The target is a TusA-related sulfurtransferase, from a family of small sulfur-carrier proteins. The site is a mostly helical surface with an adjoining loop, and the design facing it is a 94-residue minibinder.

Target sequence: MITMSESISPDETVDSRGAACPGPLMDLIGKVQDADPGTVIELQTSDSGSKGDVPEWIDEAGHELLDTVEHDDYWSIYVEKTD

Starting binder: SNYYFFRFKAKKGEVNVLARKKGDYINLFAQFRLKEETGEYELKGMIVKKASSKEDVEEFLEEMKEKLKEFEEEREEIYEKAKEFIEEAVKELQ

A model of the two together, with the target as the first chain:
Amino acid sequence: MITMSESISPDETVDSRGAACPGPLMDLIGKVQDADPGTVIELQTSDSGSKGDVPEWIDEAGHELLDTVEHDDYWSIYVEKTD
Amino acid sequence: SNYYFFRFKAKKGEVNVLARKKGDYINLFAQFRLKEETGEYELKGMIVKKASSKEDVEEFLEEMKEKLKEFEEEREEIYEKAKEFIEEAVKELQ
Repeated sequence: MITMSESISPDETVDSRGAACPGPLMDLIGKVQDADPGTVIELQTSDSGSKGDVPEWIDEAGHELLDTVEHDDYWSIYVEKTD
Repeated sequence: SNYYFFRFKAKKGEVNVLARKKGDYINLFAQFRLKEETGEYELKGMIVKKASSKEDVEEFLEEMKEKLKEFEEEREEIYEKAKEFIEEAVKELQ
């Protein structure tokens, strides 16, 4: 259904660039906790450890990882809160 | 679940705690954010602890108490609720 990563339009963006691990993950968890099911959240992080931690947490929590997009000096991780 | 998350939204900011199991120990993280005059939150501190004993958990809680001084009159309420959360999370993760 999703054709390309640039076609994802997030409902909310969490800017955690500059934060060290596990700051970006904690920011994401908090935002997901506040969101309704179906919300698409973009997490922006410059921390490579968070790039590994976020997919692991998403899988454990039962949410969906939609895409990871690499920019020049940070990543955008797109997740969807399920039920 | 291997992840337990706590958040307290205070007048001066917010306190977040994450507890997660890592094999034989529990990682405890606390994040302290203060609300600036602009209305934006700024990260003012973090605590990271590998906990494999109740002494480790007690050390984490003492460090939290010190950081909570920035939250002034709410510090005791935040501490009590965070302590209850942490003790239950550790119990569940063991």

The binder lays four strands across target Pro22 in the loop and Met26, Ile29, Gly30 and Trp57 in the helices, with several acidic target residues nearby. All structures and binding effects here come from computational prediction, with nothing measured at the bench. Each mutant is built on and compared with the baseline, the best design so far, and substitutions always refer to the binder.

## R7Y and K91E

Arg7, on strand 1, rests against target Gly30, hydrogen-bonds to its backbone and forms a salt bridge with target Asp34. Lys91, on helix 2, makes no steady contact. The R7Y/K91E mutant is predicted to engage the target far less strongly than the baseline. It has no reliable pose. Tyrosine cannot keep the salt bridge, which may contribute, but neither substitution is isolated.

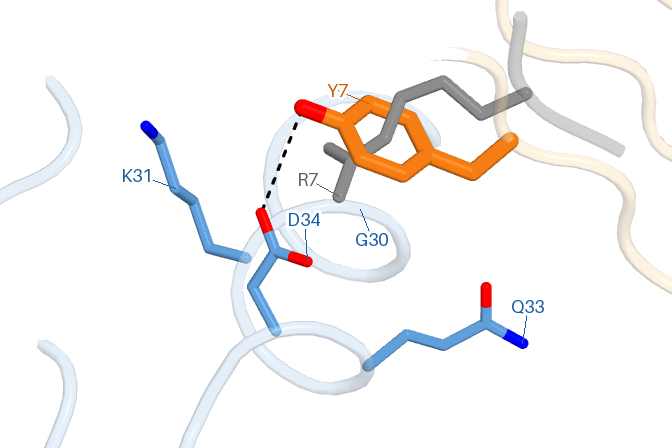
R7Y beside target Gly30 and Asp34, with the old side chain gray, the new one orange and target residues blue. In every panel, a dashed line is a polar contact in that particular model; the description keeps to bonds found in a majority of the models.

## Y3M and F29I

Tyr3, on strand 1, lies against target Leu25, Trp57 and Glu60, while strand 3's Phe29 covers target Pro22 and Met26. Think of Y3M/F29I as a large downgrade to predicted binding. No dependable complex emerges, and losing either aromatic ring could be responsible.

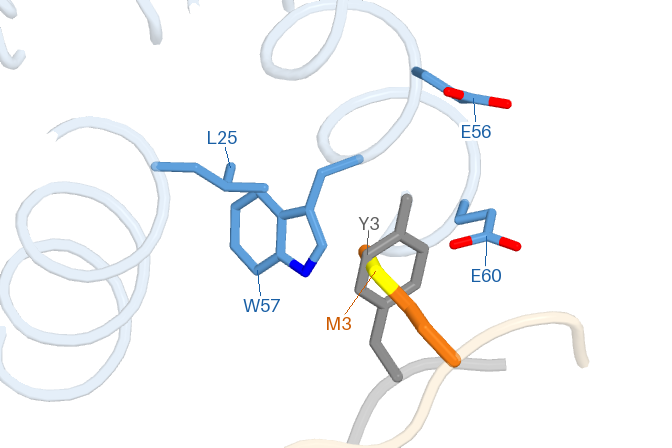
Y3M with target Leu25, Trp57 and Glu60.

## I47V and E88K

Neither Ile47 on strand 4 nor Glu88 on helix 2 touches the target consistently. For I47V/E88K, modelled binding is higher, and both substitutions join the baseline.

The new residues also stay out of contact. Elsewhere, binder Arg20 and Lys22 gain salt bridges to target Glu60 and Glu56 respectively, while binder Tyr3 comes off Glu60. The effect looks indirect, perhaps through adjusted sheet packing or a more positive charge suiting this acidic target.

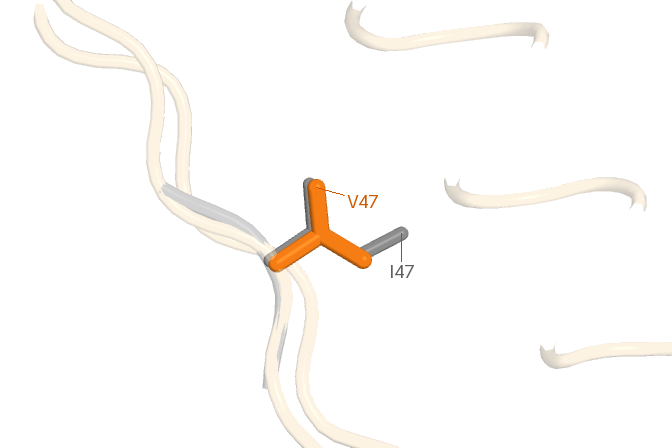
I47V, with no target residue near enough to draw.

## R7Q and N16Q

Binder Arg7 holds target Gly30 and Asp34, whereas Asn16 on strand 2 only grazes target Met26. With R7Q and N16Q, the binder's predicted grip loosens. Both glutamines merely brush the target. Binder Lys9 picks up target Asp34, but binder Lys22 loses its bridges to target Asp53 and Glu56, so reduced charge pairing is a plausible cause.

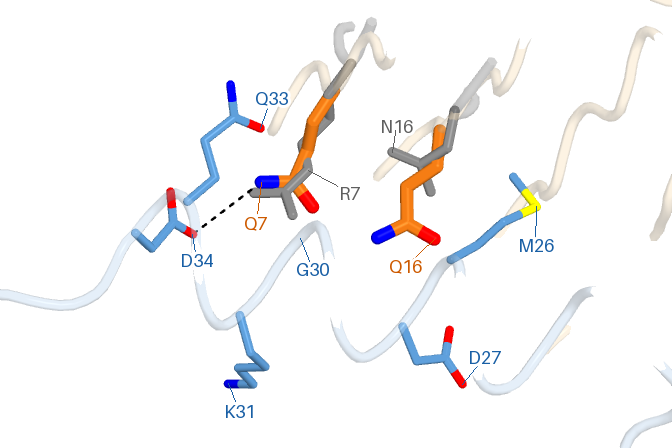
R7Q and N16Q near target Met26, Asp27, Gly30 and Asp34.

## F5V, D56E and M64L

Phe5, on strand 1, covers target Ile29, Gly30 and Gln33. Binder Asp56 and Met64, on helix 1, have no stable contacts. Once all three substitutions are in, expected affinity is much lower. The binder cannot be placed confidently. Glycine leaves room on a helix face that a ring can fill, and valine may be too short for that job.

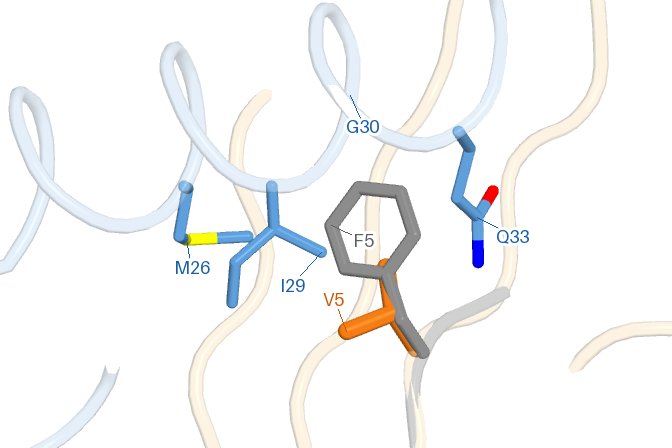
F5V laid onto the baseline pose, by target Ile29, Gly30 and Gln33.

## R7F, R20Q and E37K

Binder Arg7 pairs with target Asp34, and strand 2's Arg20 with target Asp53 and Glu60. Glu37, in a binder loop, has no regular partner. This mutant is computed to engage far more weakly than the baseline. Its pose is uncertain, though removing two arginines that face acids is a reasonable suspect.

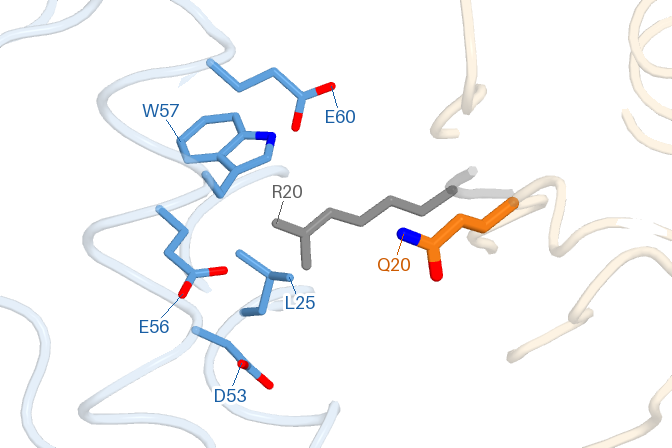
R20Q among target Asp53, Glu56, Trp57 and Glu60.

## Y3F, R7Y and Q31S

Binder Tyr3 now rests on target Trp57 and Ala61, and Arg7 on target Gly30. Gln31, on strand 3, touches target Met26 and hydrogen-bonds to Asp27. Consider the trio a major downgrade to modelled binding. No trustworthy pose results. Each substitution removes or shortens a polar group, so the blame cannot be assigned.

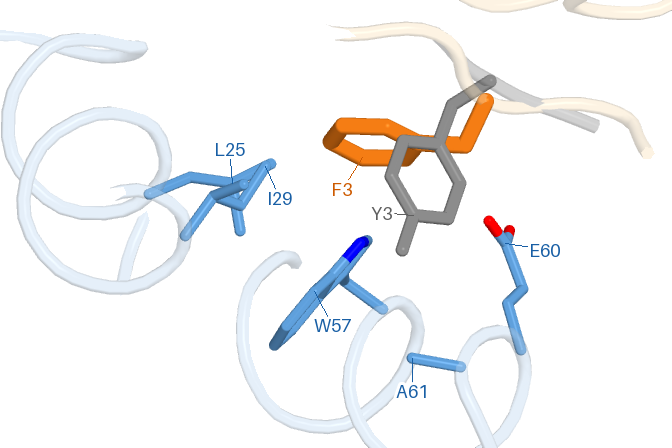
Y3F overlaid on the baseline pose, near target Trp57 and Ala61.

## N2F, F5I and F29M

Asn2, in a binder loop, skims target Glu60. Binder Phe5 sits over target Ile29 and Gly30, and Phe29 over target Pro22 and Met26. For this combination, predicted binding is far lower. The docking is unresolved, but as with F5V, a beta-branched residue may be a poor replacement for the ring at position 5.

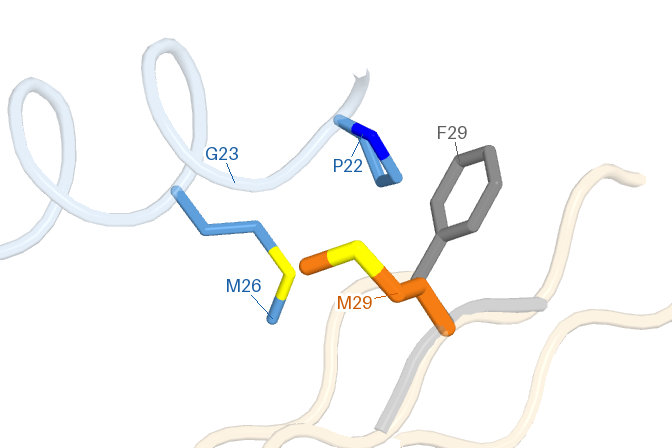
F29M superposed on the baseline pose, with target Pro22, Gly23 and Met26.

## R7N, L18V and M46Y

Binder Arg7 bridges to target Asp34, strand 2's Leu18 meets target Met26 and Ile29, and strand 4's Met46 meets target Pro22. Altering all three loosens the computed grip sharply. No clear pose remains. Valine might leave a gap or tyrosine might crowd the proline, on top of the lost charge.

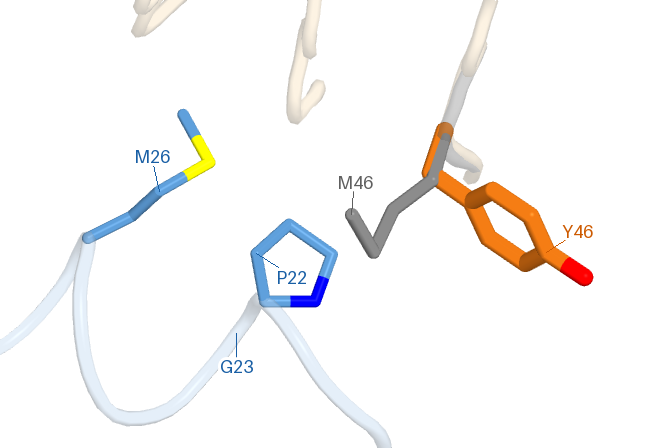
M46Y laid onto the baseline pose, beside target Pro22, Gly23 and Met26.

## F5V and Q31M

Binder Phe5 covers the patch around target Gly30, and Gln31 hydrogen-bonds to target Asp27. With F5V and Q31M in place, affinity is expected to be much lower. The complex is again poorly defined. Losing the ring is a recurring suspect, although methionine also lacks glutamine's hydrogen-bonding amide.

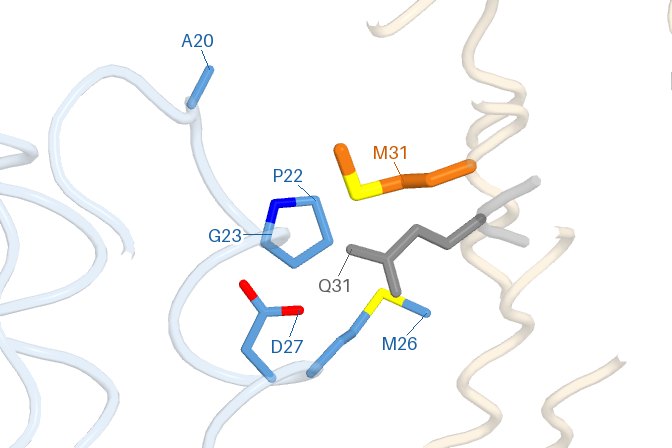
Q31M near target Pro22, Met26 and Asp27.

## Y3M and R7K

Binder Tyr3 contacts target Trp57 and Ala61, and Arg7 contacts target Gly30 and Asp34. The Y3M/R7K mutant is predicted to engage much less strongly than the baseline.

Lys7 reproduces arginine's contacts, while Met3 retains only target Trp57. Binder Leu18 also leaves target Ile29, and binder Arg20 and Lys22 lose some charge pairing. That points toward Y3M without proving it.

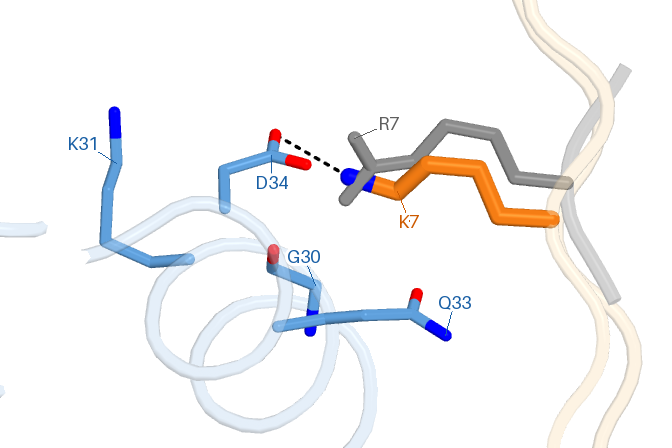
R7K with target Gly30, Gln33 and Asp34.

## L18F and R33S

Binder Leu18 nestles against target Met26 and Ile29, and strand 3's Arg33 pairs with target Asp27. Read L18F/R33S as a steep downgrade to predicted binding. Without a credible pose, crowding by phenylalanine and loss of the salt bridge both remain possible explanations.

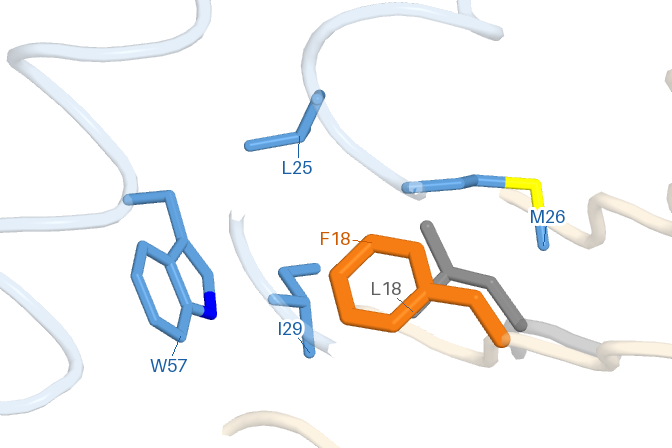
L18F among target Leu25, Met26, Ile29 and Trp57.

## F5Y, N16S and K22N

Binder Phe5 lies on target Ile29, Gly30 and Gln33, Asn16 grazes target Met26, and strand 2's Lys22 bridges to target Asp53 and Glu56. For this mutant, computed binding is lower.

Tyr5 and Ser16 keep their predecessors' contacts, but Asn22 holds none steadily, making K22N the likeliest cause. Binder Arg20, Gln31 and Met46 also shed contacts.

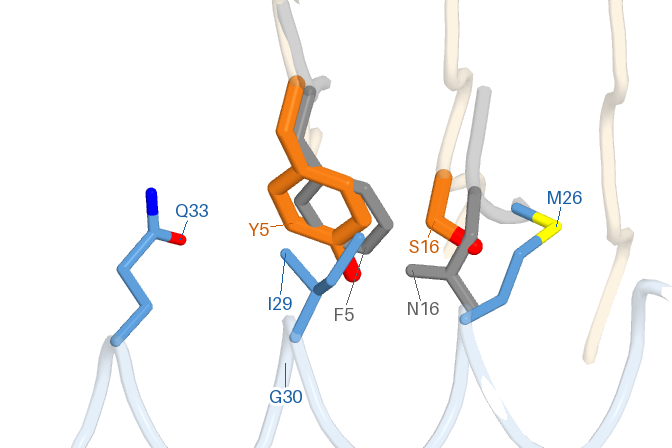
F5Y and N16S by target Met26, Ile29, Gly30 and Gln33.

## V17Y, F29M and R33K

Val17, on strand 2, just reaches target Met26. Binder Phe29 covers target Pro22 and Met26, and Arg33 pairs with target Asp27. These substitutions leave the modelled grip about as it was, and they are not carried forward.

Tyr17 stays marginal, Met29 keeps the packing and adds target Gly23, and Lys33 preserves the salt bridge. Position 29 apparently does not need a ring.

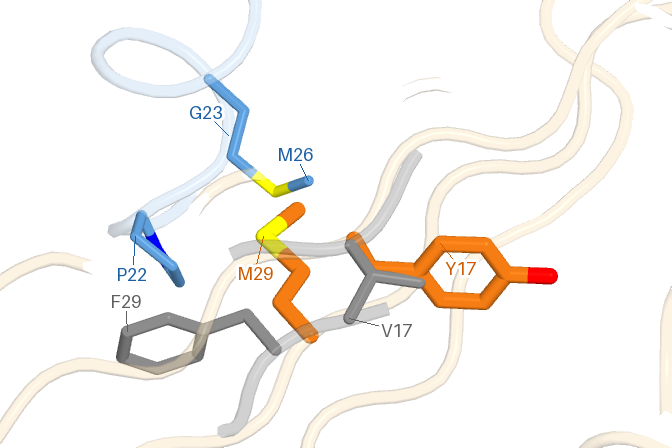
F29M and V17Y with target Pro22, Gly23 and Met26.

## Y3I and R7Q

Binder Tyr3 leans on target Trp57 and Ala61, and Arg7 engages target Gly30 and Asp34. Once Y3I and R7Q are present, predicted affinity is far lower. No convincing pose forms. The drop exceeds that of R7Q/N16Q, suggesting that losing Tyr3 has its own cost.

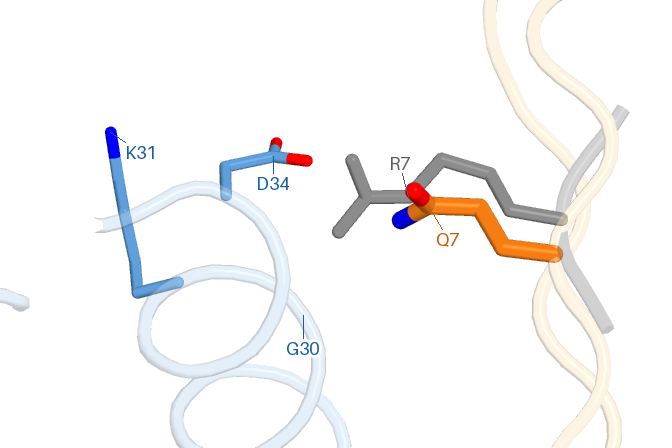
R7Q beside target Gly30, Lys31 and Asp34.

## R7Q and F8Y

Binder Arg7 holds target Gly30 and Asp34, while its strand neighbor Phe8 makes no lasting contact. The R7Q/F8Y mutant is modelled as engaging less strongly than the baseline. Gln7 only skims those partners, and Tyr8 stays out of contact. As with R7Q/N16Q, binder Lys9 gains target Asp34 and binder Lys22 loses target Asp53, so glutamine seems a poor trade in these surroundings.

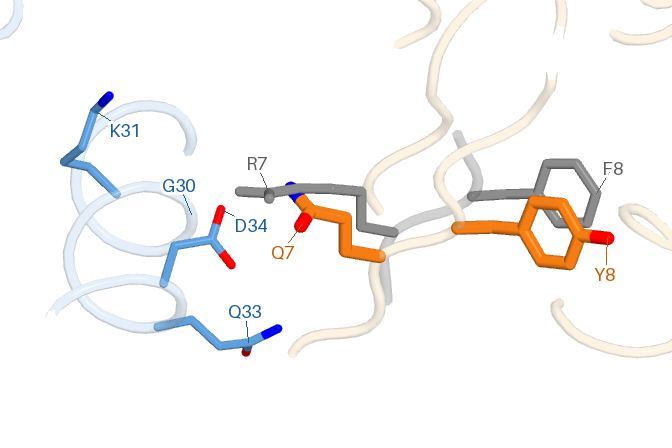
R7Q and F8Y, with target Gly30, Gln33 and Asp34.

## F5Y, R7D and F29A

Binder Phe5 covers target Ile29, Gly30 and Gln33, Arg7 holds target Gly30 and Asp34, and Phe29 sits on target Pro22 and Met26. Think of this set as a large upgrade to predicted binding. It becomes the baseline.

Tyr5 now lies on target Met26, Ile29 and Gly30, Asp7 has no steady contact, and Ala29 still reaches target Pro22 and Met26. Binder Val48 gains packing against target Pro22, and binder Arg20 against target Leu25. Perhaps the small alanine lets the sheet settle differently, making Arg7 dispensable, but no substitution can be credited alone.

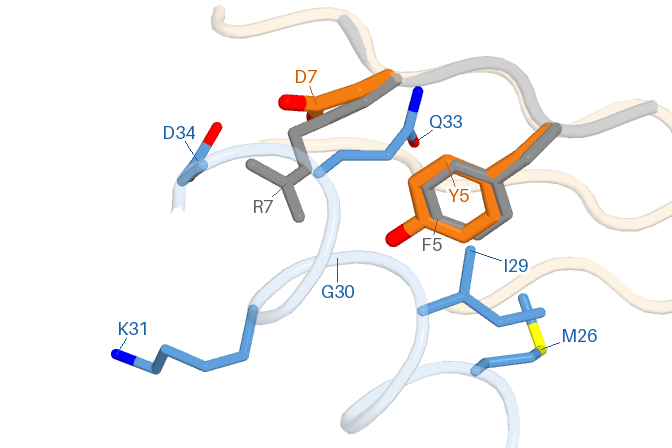
F5Y and R7D near target Met26, Ile29, Gly30 and Asp34.

## What the predictions favor

The top-ranked design carries F5Y, R7D, F29A, I47V and E88K. It is predicted to bind far better than the start, with a confidently modelled interface.

Its sequence: SNYYYFDFKAKKGEVNVLARKKGDYINLAAQFRLKEETGEYELKGMVVKKASSKEDVEEFLEEMKEKLKEFEEEREEIYEKAKEFIEKAVKELQ

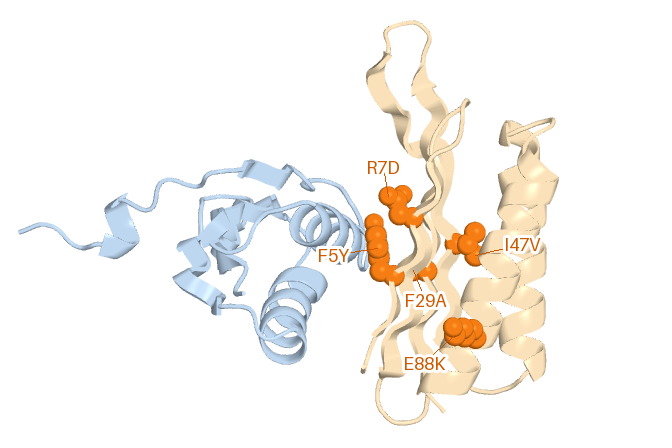
The whole final complex, with the target pale blue, the binder pale orange and side chains that differ from the start as orange spheres.

The predictions favor a hydrophobic center built from binder Tyr3 against target Ile29 and Trp57, an aromatic ring at position 5 over target Gly30, and Leu18 against target Met26 and Ile29. Around target Pro22, the best arrangement is a small Ala29 alongside binder Met46 and Val48, with Gln31 on target Met26.

At the rim, they favor positive side chains facing acids: binder Arg20 with target Glu60, Lys22 with target Asp53 and Glu56, and Arg33 (or possibly lysine) with target Asp27. Position 7 depends on context, since giving up arginine comes out ahead only as R7D together with F5Y and F29A.

Avoid aliphatic replacements at positions 3 and 5, and be wary of resizing Leu18 or neutralizing positions 20, 22 and 33. These cautions all come from combined substitutions, so they are firmest at positions 3 and 5, where the predicted losses recur.